The starting design is a 67-residue helical minibinder that lies against the self-protective colicin-like immunity protein from Alphaproteobacteria, mainly through its third helix. All structures and effects on binding described here come from computed models of the complex, not from measurement.

Target sequence: MRMISEIEQLVERFVSGTDMSIESANEIEVALDDRFPDDDYVQQTVEMLAMYRPEGGEFLFDTGAMRQRLIETMKHLQKTA

Starting binder: QLSFANLSGEPLEAIIVILYAAAFGGEEPSDEVIEEAERALENEEGDHAFLAKAFLRRVKRRKARRQ

Modelled complex:
Amino acid sequence: MRMISEIEQLVERFVSGTDMSIESANEIEVALDDRFPDDDYVQQTVEMLAMYRPEGGEFLFDTGAMRQRLIETMKHLQKTA
Amino acid sequence: QLSFANLSGEPLEAIIVILYAAAFGGEEPSDEVIEEAERALENEEGDHAFLAKAFLRRVKRRKARRQ
Repeated sequence: MRMISEIEQLVERFVSGTDMSIESANEIEVALDDRFPDDDYVQQTVEMLAMYRPEGGEFLFDTGAMRQRLIETMKHLQKTA
Repeated sequence: QLSFANLSGEPLEAIIVILYAAAFGGEEPSDEVIEEAERALENEEGDHAFLAKAFLRRVKRRKARRQ
């Protein structure tokens, strides 16, 4: 299980554009899923990360959509801390 | 003459629905279903195939964690 500070670092790399790869998204997905299994808001973010590809596509989320969701997810986690 | 590599009889959308229910719902697929999904997706490409493969990876992870 990753620490919340490690999750913050992974998300910061993603939302800043430093690493928006599918591998990064999968790492964030697993970390959020492990850490917050009972948080419905986070679990929706986990679902979106599984459906992420930078180029987008049918039924897929692109970088813009995913960045926005992750920003809101981190705000959500700060409010519920 | 038609081989299993010709997937006209197995639509990717049906595989996606099954795998989504297993990945994010309460469905628990058997090992046989997982193996069949792996074979069906082995040579598939495109947006729908990408999505199905992503869901399959999650299904396998969830099953491993329950054991």

At one end of helix 3, the binder's Asp47, His48 and Phe50 meet a target loop that includes Arg53, Glu58 and Leu60. In the middle, Leu51 and Phe55 cover target Met51. Farther along, Arg58 and Arg65 pair with an acidic patch formed by target Glu29, Asp33 and Asp34. From helix 1, Tyr20 and Phe24 rest against target Glu47. Residues below belong to the binder unless assigned to the target, and the parent is the best design so far.

The first mutant, Ile18Ala/Phe50Arg, greatly underperforms the starting design in silico. Phe50 lies against target Ile22, Arg53 and Leu60, where arginine would put a positive charge beside another and fit the hydrophobic surface poorly. Ile18 has no steady target contact, but shortening it could loosen the binder's fold. No reliable complex emerges, and either substitution could be responsible.

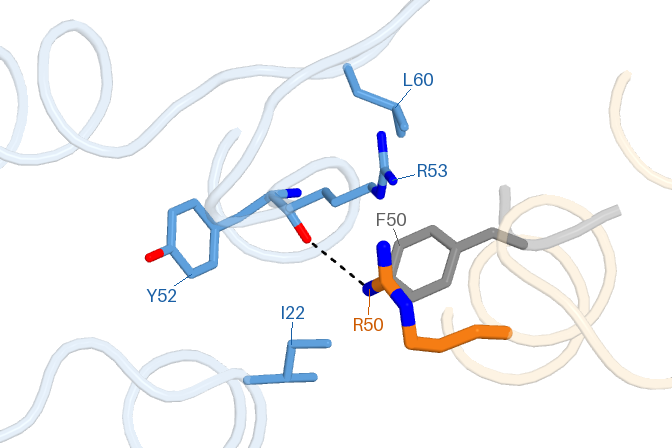
Phe50Arg is shown near target Ile22, Arg53 and Leu60, with the old side chain gray, the new one orange and target residues blue. Here and below, any dashes link polar atoms that lie close in one sampled model; the description keeps to bonds found in a majority of the models.

With Tyr20Leu/Arg61Gly, predicted affinity decreases sharply. Leucine cannot make the hydrogen bond that Tyr20 gives target Glu47, while glycine removes the side chain touching target Val30 and tends to destabilize helices. The binder's placement becomes uncertain, and the two effects cannot be separated.

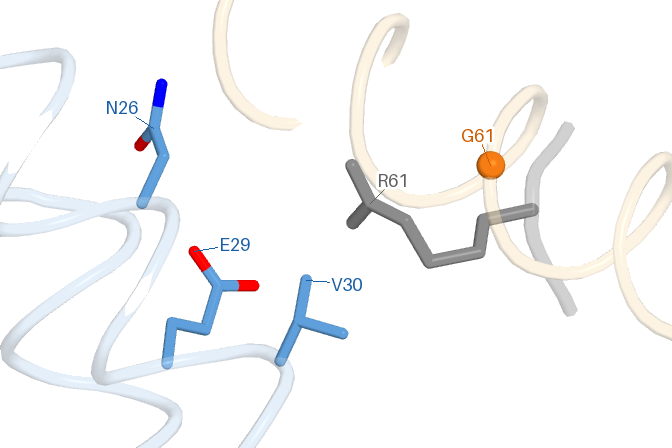
Arg61Gly is shown with target Asn26, Glu29 and Val30.

Phe50Tyr/Arg62Lys is expected to enhance affinity and becomes the parent. Tyrosine keeps the ring against target Ile22, Arg53 and Leu60 and adds a hydrogen bond to the backbone of target Tyr52. Position 62 stays out of steady contact, and Leu51 loses its contact with target Phe59. The hydrogen bond is a tempting explanation, but a double substitution cannot establish it.

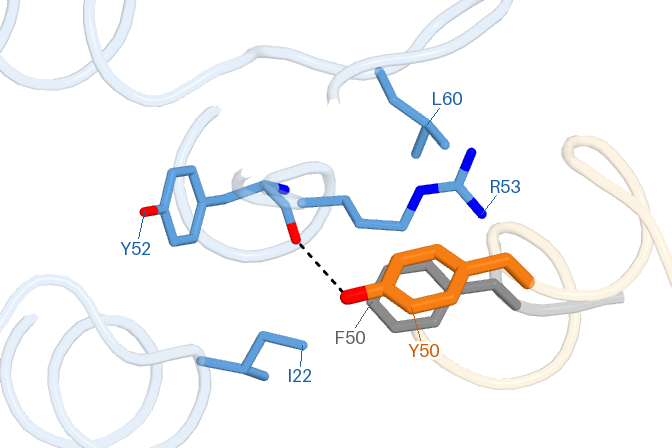
Phe50Tyr appears among target Ile22, Tyr52, Arg53 and Leu60.

Asp47Asn/Ala54Val is expected to hurt badly. Asp47 forms a salt bridge with target Arg53 and a hydrogen bond to the backbone of target Glu58, and asparagine has a similar shape but no charge. Ala54 only grazes target Ala50, though a branched valine might crowd it. With no dependable model of the mutant complex, both explanations remain open.

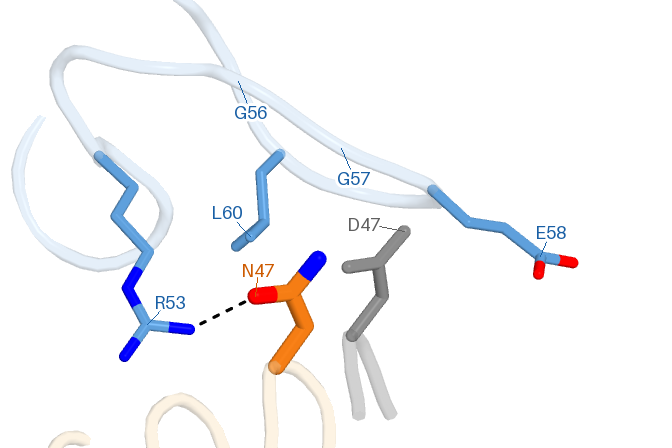
Asp47Asn is drawn beside target Arg53, Gly57, Glu58 and Leu60.

Arg61Leu outperforms the parent in silico and is kept. In the parent, Arg61 pairs with target Glu29 and leans on target Val30, whereas leucine merely brushes that valine. Leu51 also regains target Phe59. These contacts do not readily explain the gain, but they show that a modelled salt bridge can be dispensable.

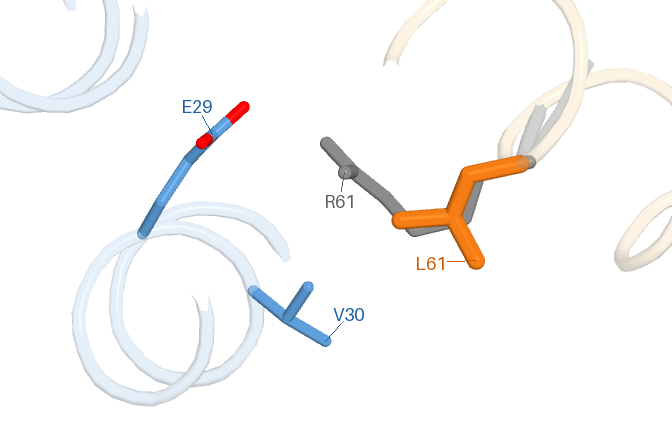
Arg61Leu is shown opposite target Glu29 and Val30.

Predicted affinity falls steeply for Tyr50Arg/Arg57Ala, which finds no convincing placement. The pair removes both the ring beside target Arg53 and Leu60 and the side chain resting on target Asn26. Arginine at position 50 again looks a poor match for the loop, although again it has not been tested alone.

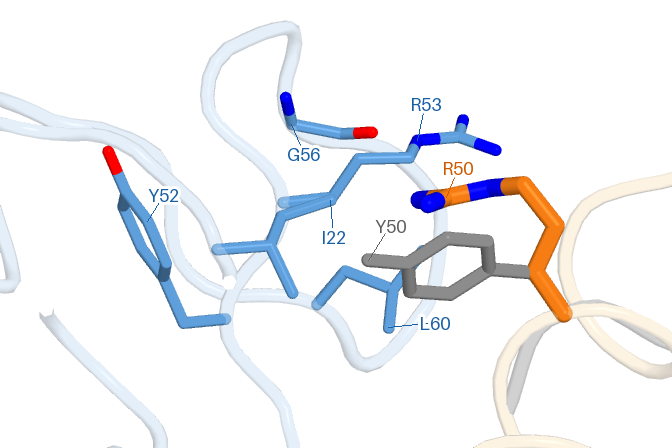
Tyr50Arg is laid onto the parent's pose near target Ile22, Tyr52, Arg53 and Leu60.

Glu10Leu leaves predicted affinity about the same and is not kept. Neither side chain at this loop position engages the target. Leu51 slips away from target Phe59 at no evident cost, suggesting that this contact matters little.

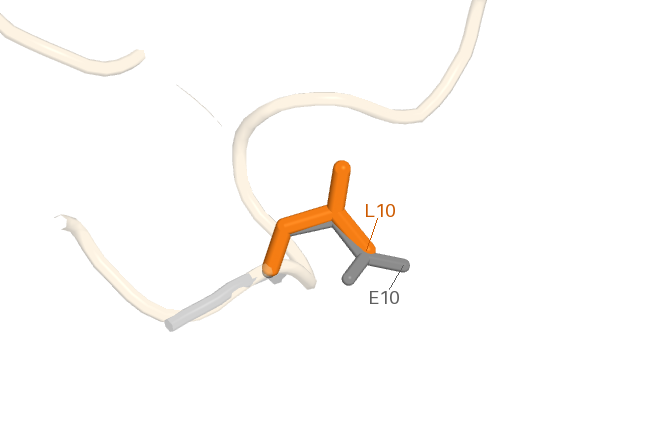
Glu10Leu is shown with no target residue close enough to draw.

Glu44Arg/Lys63Ala is expected to help, and both substitutions pass into the parent. Neither position 44, in a loop, nor position 63, in helix 3, touches the target steadily before or after. Tyr50 loses target Ile22 and Leu51 loses target Phe59, so direct contacts do not account for the improvement.

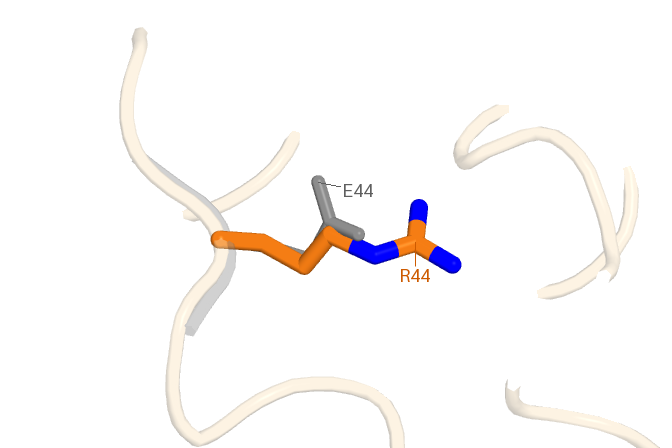
Glu44Arg appears without any nearby target residue.

Arg57Asn is expected to reduce affinity greatly. In the current parent, Arg57 extends from helix 3 along target Asn26 and forms a salt bridge with target Glu29. The shorter, neutral asparagine loses the bridge and scarcely reaches target Asn26. This single substitution suggests that length, positive charge or both matter here.

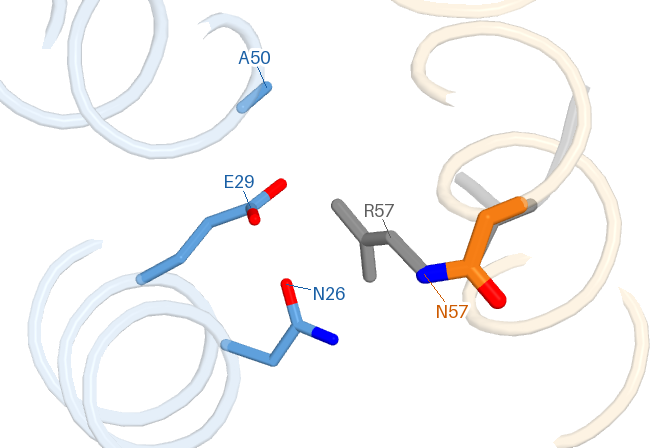
Arg57Asn is shown with target Asn26, Glu29 and Ala50.

Phe24Arg/Arg65Lys underperforms in silico. Phe24 covers target Glu47 and Ala50, and arginine trades that packing for a salt bridge to the glutamate. Lys65 keeps the pairing with target Asp34 and adds target Asp33, while Arg58 gains packing against target Glu29 and Ala50. The new charge pairs may fail to repay the lost ring, though the lysine could share the blame.

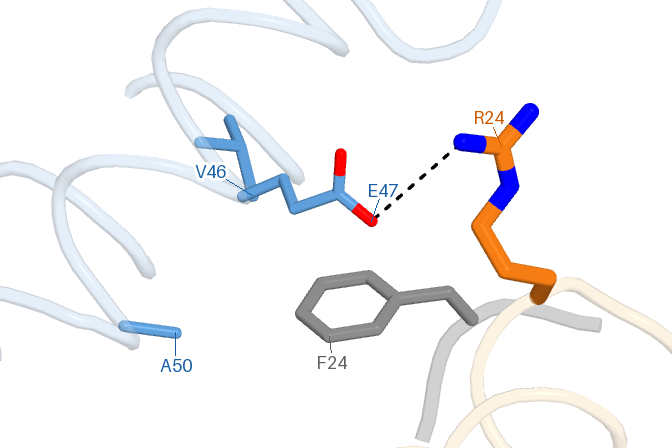
Phe24Arg is drawn against target Val46, Glu47 and Ala50.

Leu12Ile performs about as well as the parent in silico and is not retained. It exchanges similar hydrophobic side chains at a helix 1 position where neither has a lasting target contact.

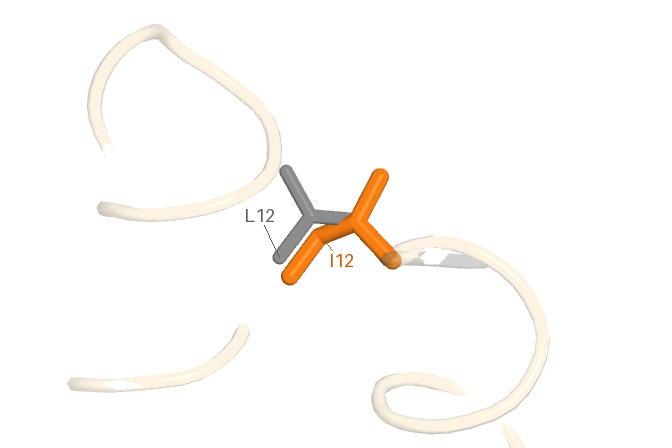
Leu12Ile is shown with no target residue in drawing range.

Val33Thr also makes little difference to predicted affinity, so the parent stands. Threonine resembles valine in shape, and its hydroxyl finds no steady target partner from this position in helix 2.

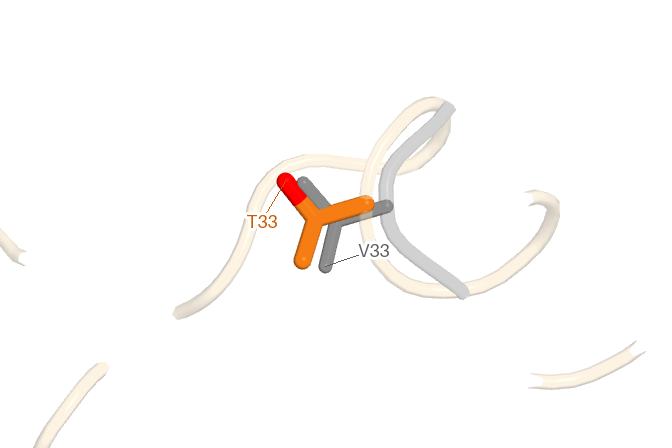
Val33Thr is pictured with no target residue nearby.

For Phe24Ile/Tyr50His, predicted affinity drops far below the parent's, and no trustworthy pose is found. Isoleucine removes the flat ring over target Glu47 and Ala50. Histidine offers target Arg53 and Leu60 a smaller, more polar ring that may not reach the backbone of target Tyr52. This pair alone cannot tell us which matters.

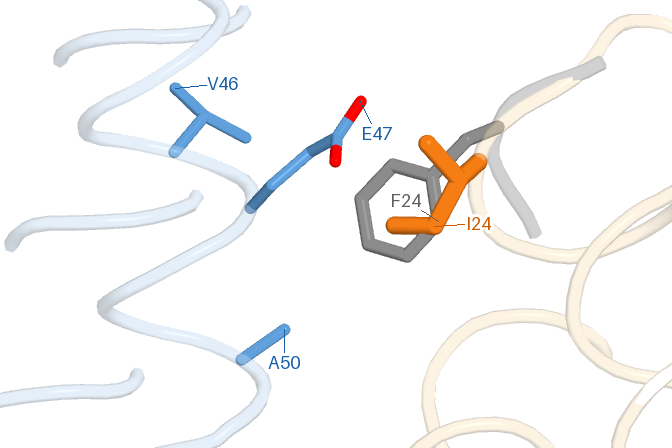
Phe24Ile is overlaid on the parent's pose beside target Val46, Glu47 and Ala50.

The reversion Tyr50Phe is expected to be roughly neutral, and tyrosine stays. Phenylalanine gives up the hydrogen bond to the backbone of target Tyr52, keeps target Arg53 and Leu60, and recovers target Ile22. The shared aromatic ring therefore seems more important than the hydroxyl, a reason for caution about crediting the earlier gain to that bond.

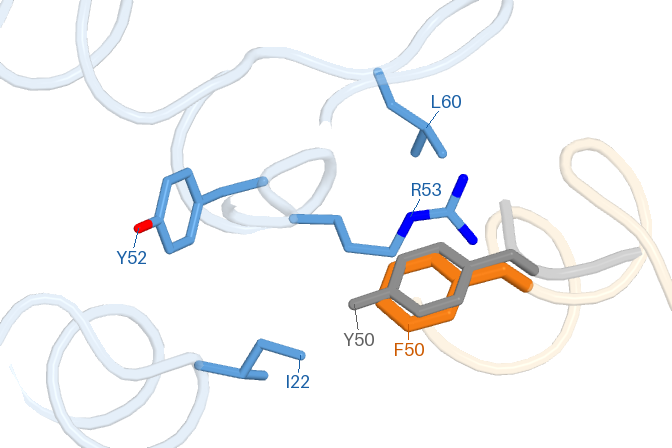
Tyr50Phe is shown among target Ile22, Tyr52, Arg53 and Leu60.

Asp47Tyr underperforms by a wide margin in silico, leaving the binding mode unresolved. A bulky neutral ring replaces the small acid that pairs with target Arg53 and tucks against target Gly57 and Glu58. Lost charge would fit both this mutant and the earlier one carrying asparagine, and crowding may add to the cost here.

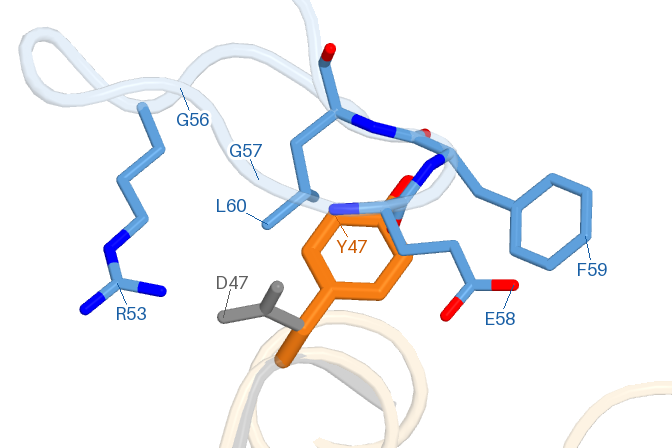
Asp47Tyr is placed on the parent's pose near target Arg53, Gly57, Glu58 and Leu60.

On its own, Phe24Ile is expected to reduce affinity severely. Isoleucine still touches target Glu47 but loses target Ala50. The disturbance spreads: Tyr20 lets go of target Glu47, and Asp47 no longer packs against target Glu58. Contacts gained by Tyr50, Leu51 and Arg58 do not compensate. The ring probably helps seat helix 1, and its loss could explain the Phe24Ile/Tyr50His result without any harm from histidine.

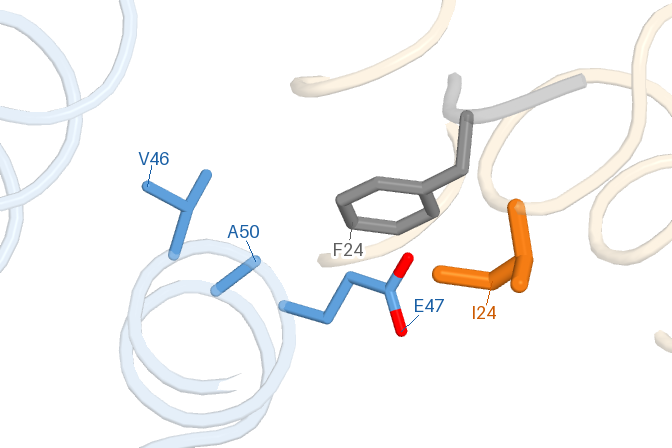
Phe24Ile is shown with target Val46, Glu47 and Ala50.

Arg57His/Arg58Gln brings a large decrease in predicted affinity, with no reliable placement. Both arginines pair with target Glu29, and Arg58 also reaches target Asp33. Glutamine and a mostly neutral histidine would leave those acids without their charged partners. Since changing position 57 alone can be costly, the share due to position 58 is unknown.

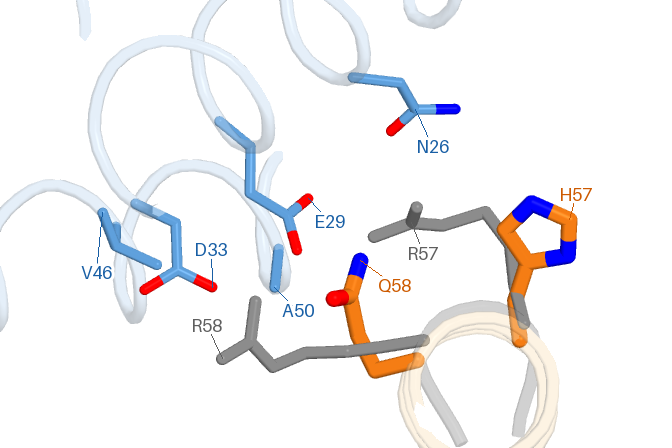
Arg57His and Arg58Gln are laid onto the parent's pose near target Asn26, Glu29 and Asp33.

With Ala22Phe/Gly25Lys/Val33Thr/Ala54Ser, predicted affinity increases, and all four substitutions are kept. Where alanine only skims target Ala50, Ser54 forms a hydrogen bond to its backbone while remaining small. The other three positions make no steady target contact before or after. Elsewhere, Phe24 gains target Val46, Asp47 gains target Leu60 and Tyr50 regains target Ile22. Serine offers the most direct explanation, and Val33Thr alone is neutral, but no mutant isolates the source of the gain.

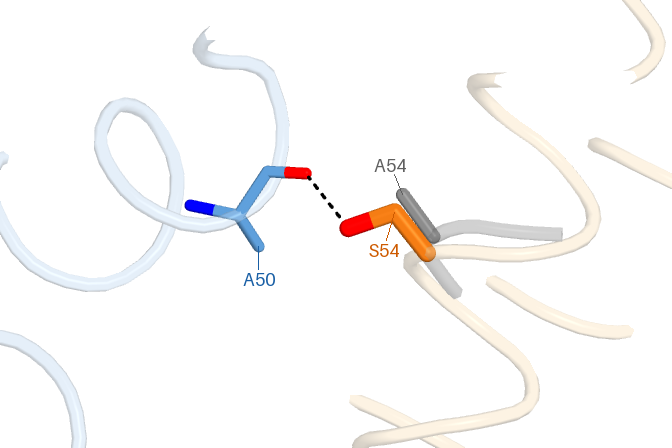
Ala54Ser is shown beside target Ala50.

This last mutant is the best design overall, far outperforming the start in silico with a confidently predicted interface. It carries Ala22Phe/Gly25Lys/Val33Thr/Glu44Arg/Phe50Tyr/Ala54Ser/Arg61Leu/Arg62Lys/Lys63Ala.

Final binder: QLSFANLSGEPLEAIIVILYAFAFKGEEPSDETIEEAERALENREGDHAYLAKSFLRRVKLKAARRQ

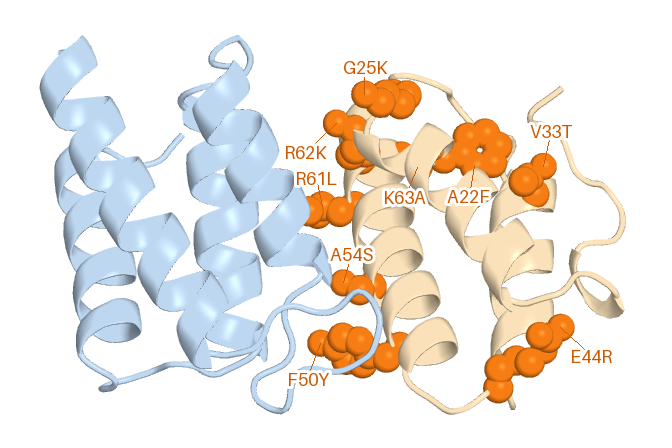
The final complex is shown with the target pale blue, the binder pale orange and side chains that differ from the start as orange spheres.

Against this target, the predictions favor a small acid at binder position 47 to meet target Arg53, phenylalanine or tyrosine at 50 beside the same loop, and phenylalanine at 24 over target Glu47. They also favor long, positive side chains facing the target's acidic patch, most clearly Arg57, accompanied by Arg58 and Arg65, although leucine does better than arginine at 61. Position 54 accommodates a small residue, with serine able to bond to the target backbone. Leu51 and Phe55 cover target Met51, while Tyr20 and His48 form hydrogen bonds to target Glu47 and Glu58 respectively, but none of these four is tested alone. The predictions argue against removing the charge at 47, shortening and neutralizing Arg57, or trading the rings at 24 and 50 for arginine. At 24, even a hydrophobic replacement such as isoleucine is expected to be a poor stand-in for the aromatic ring.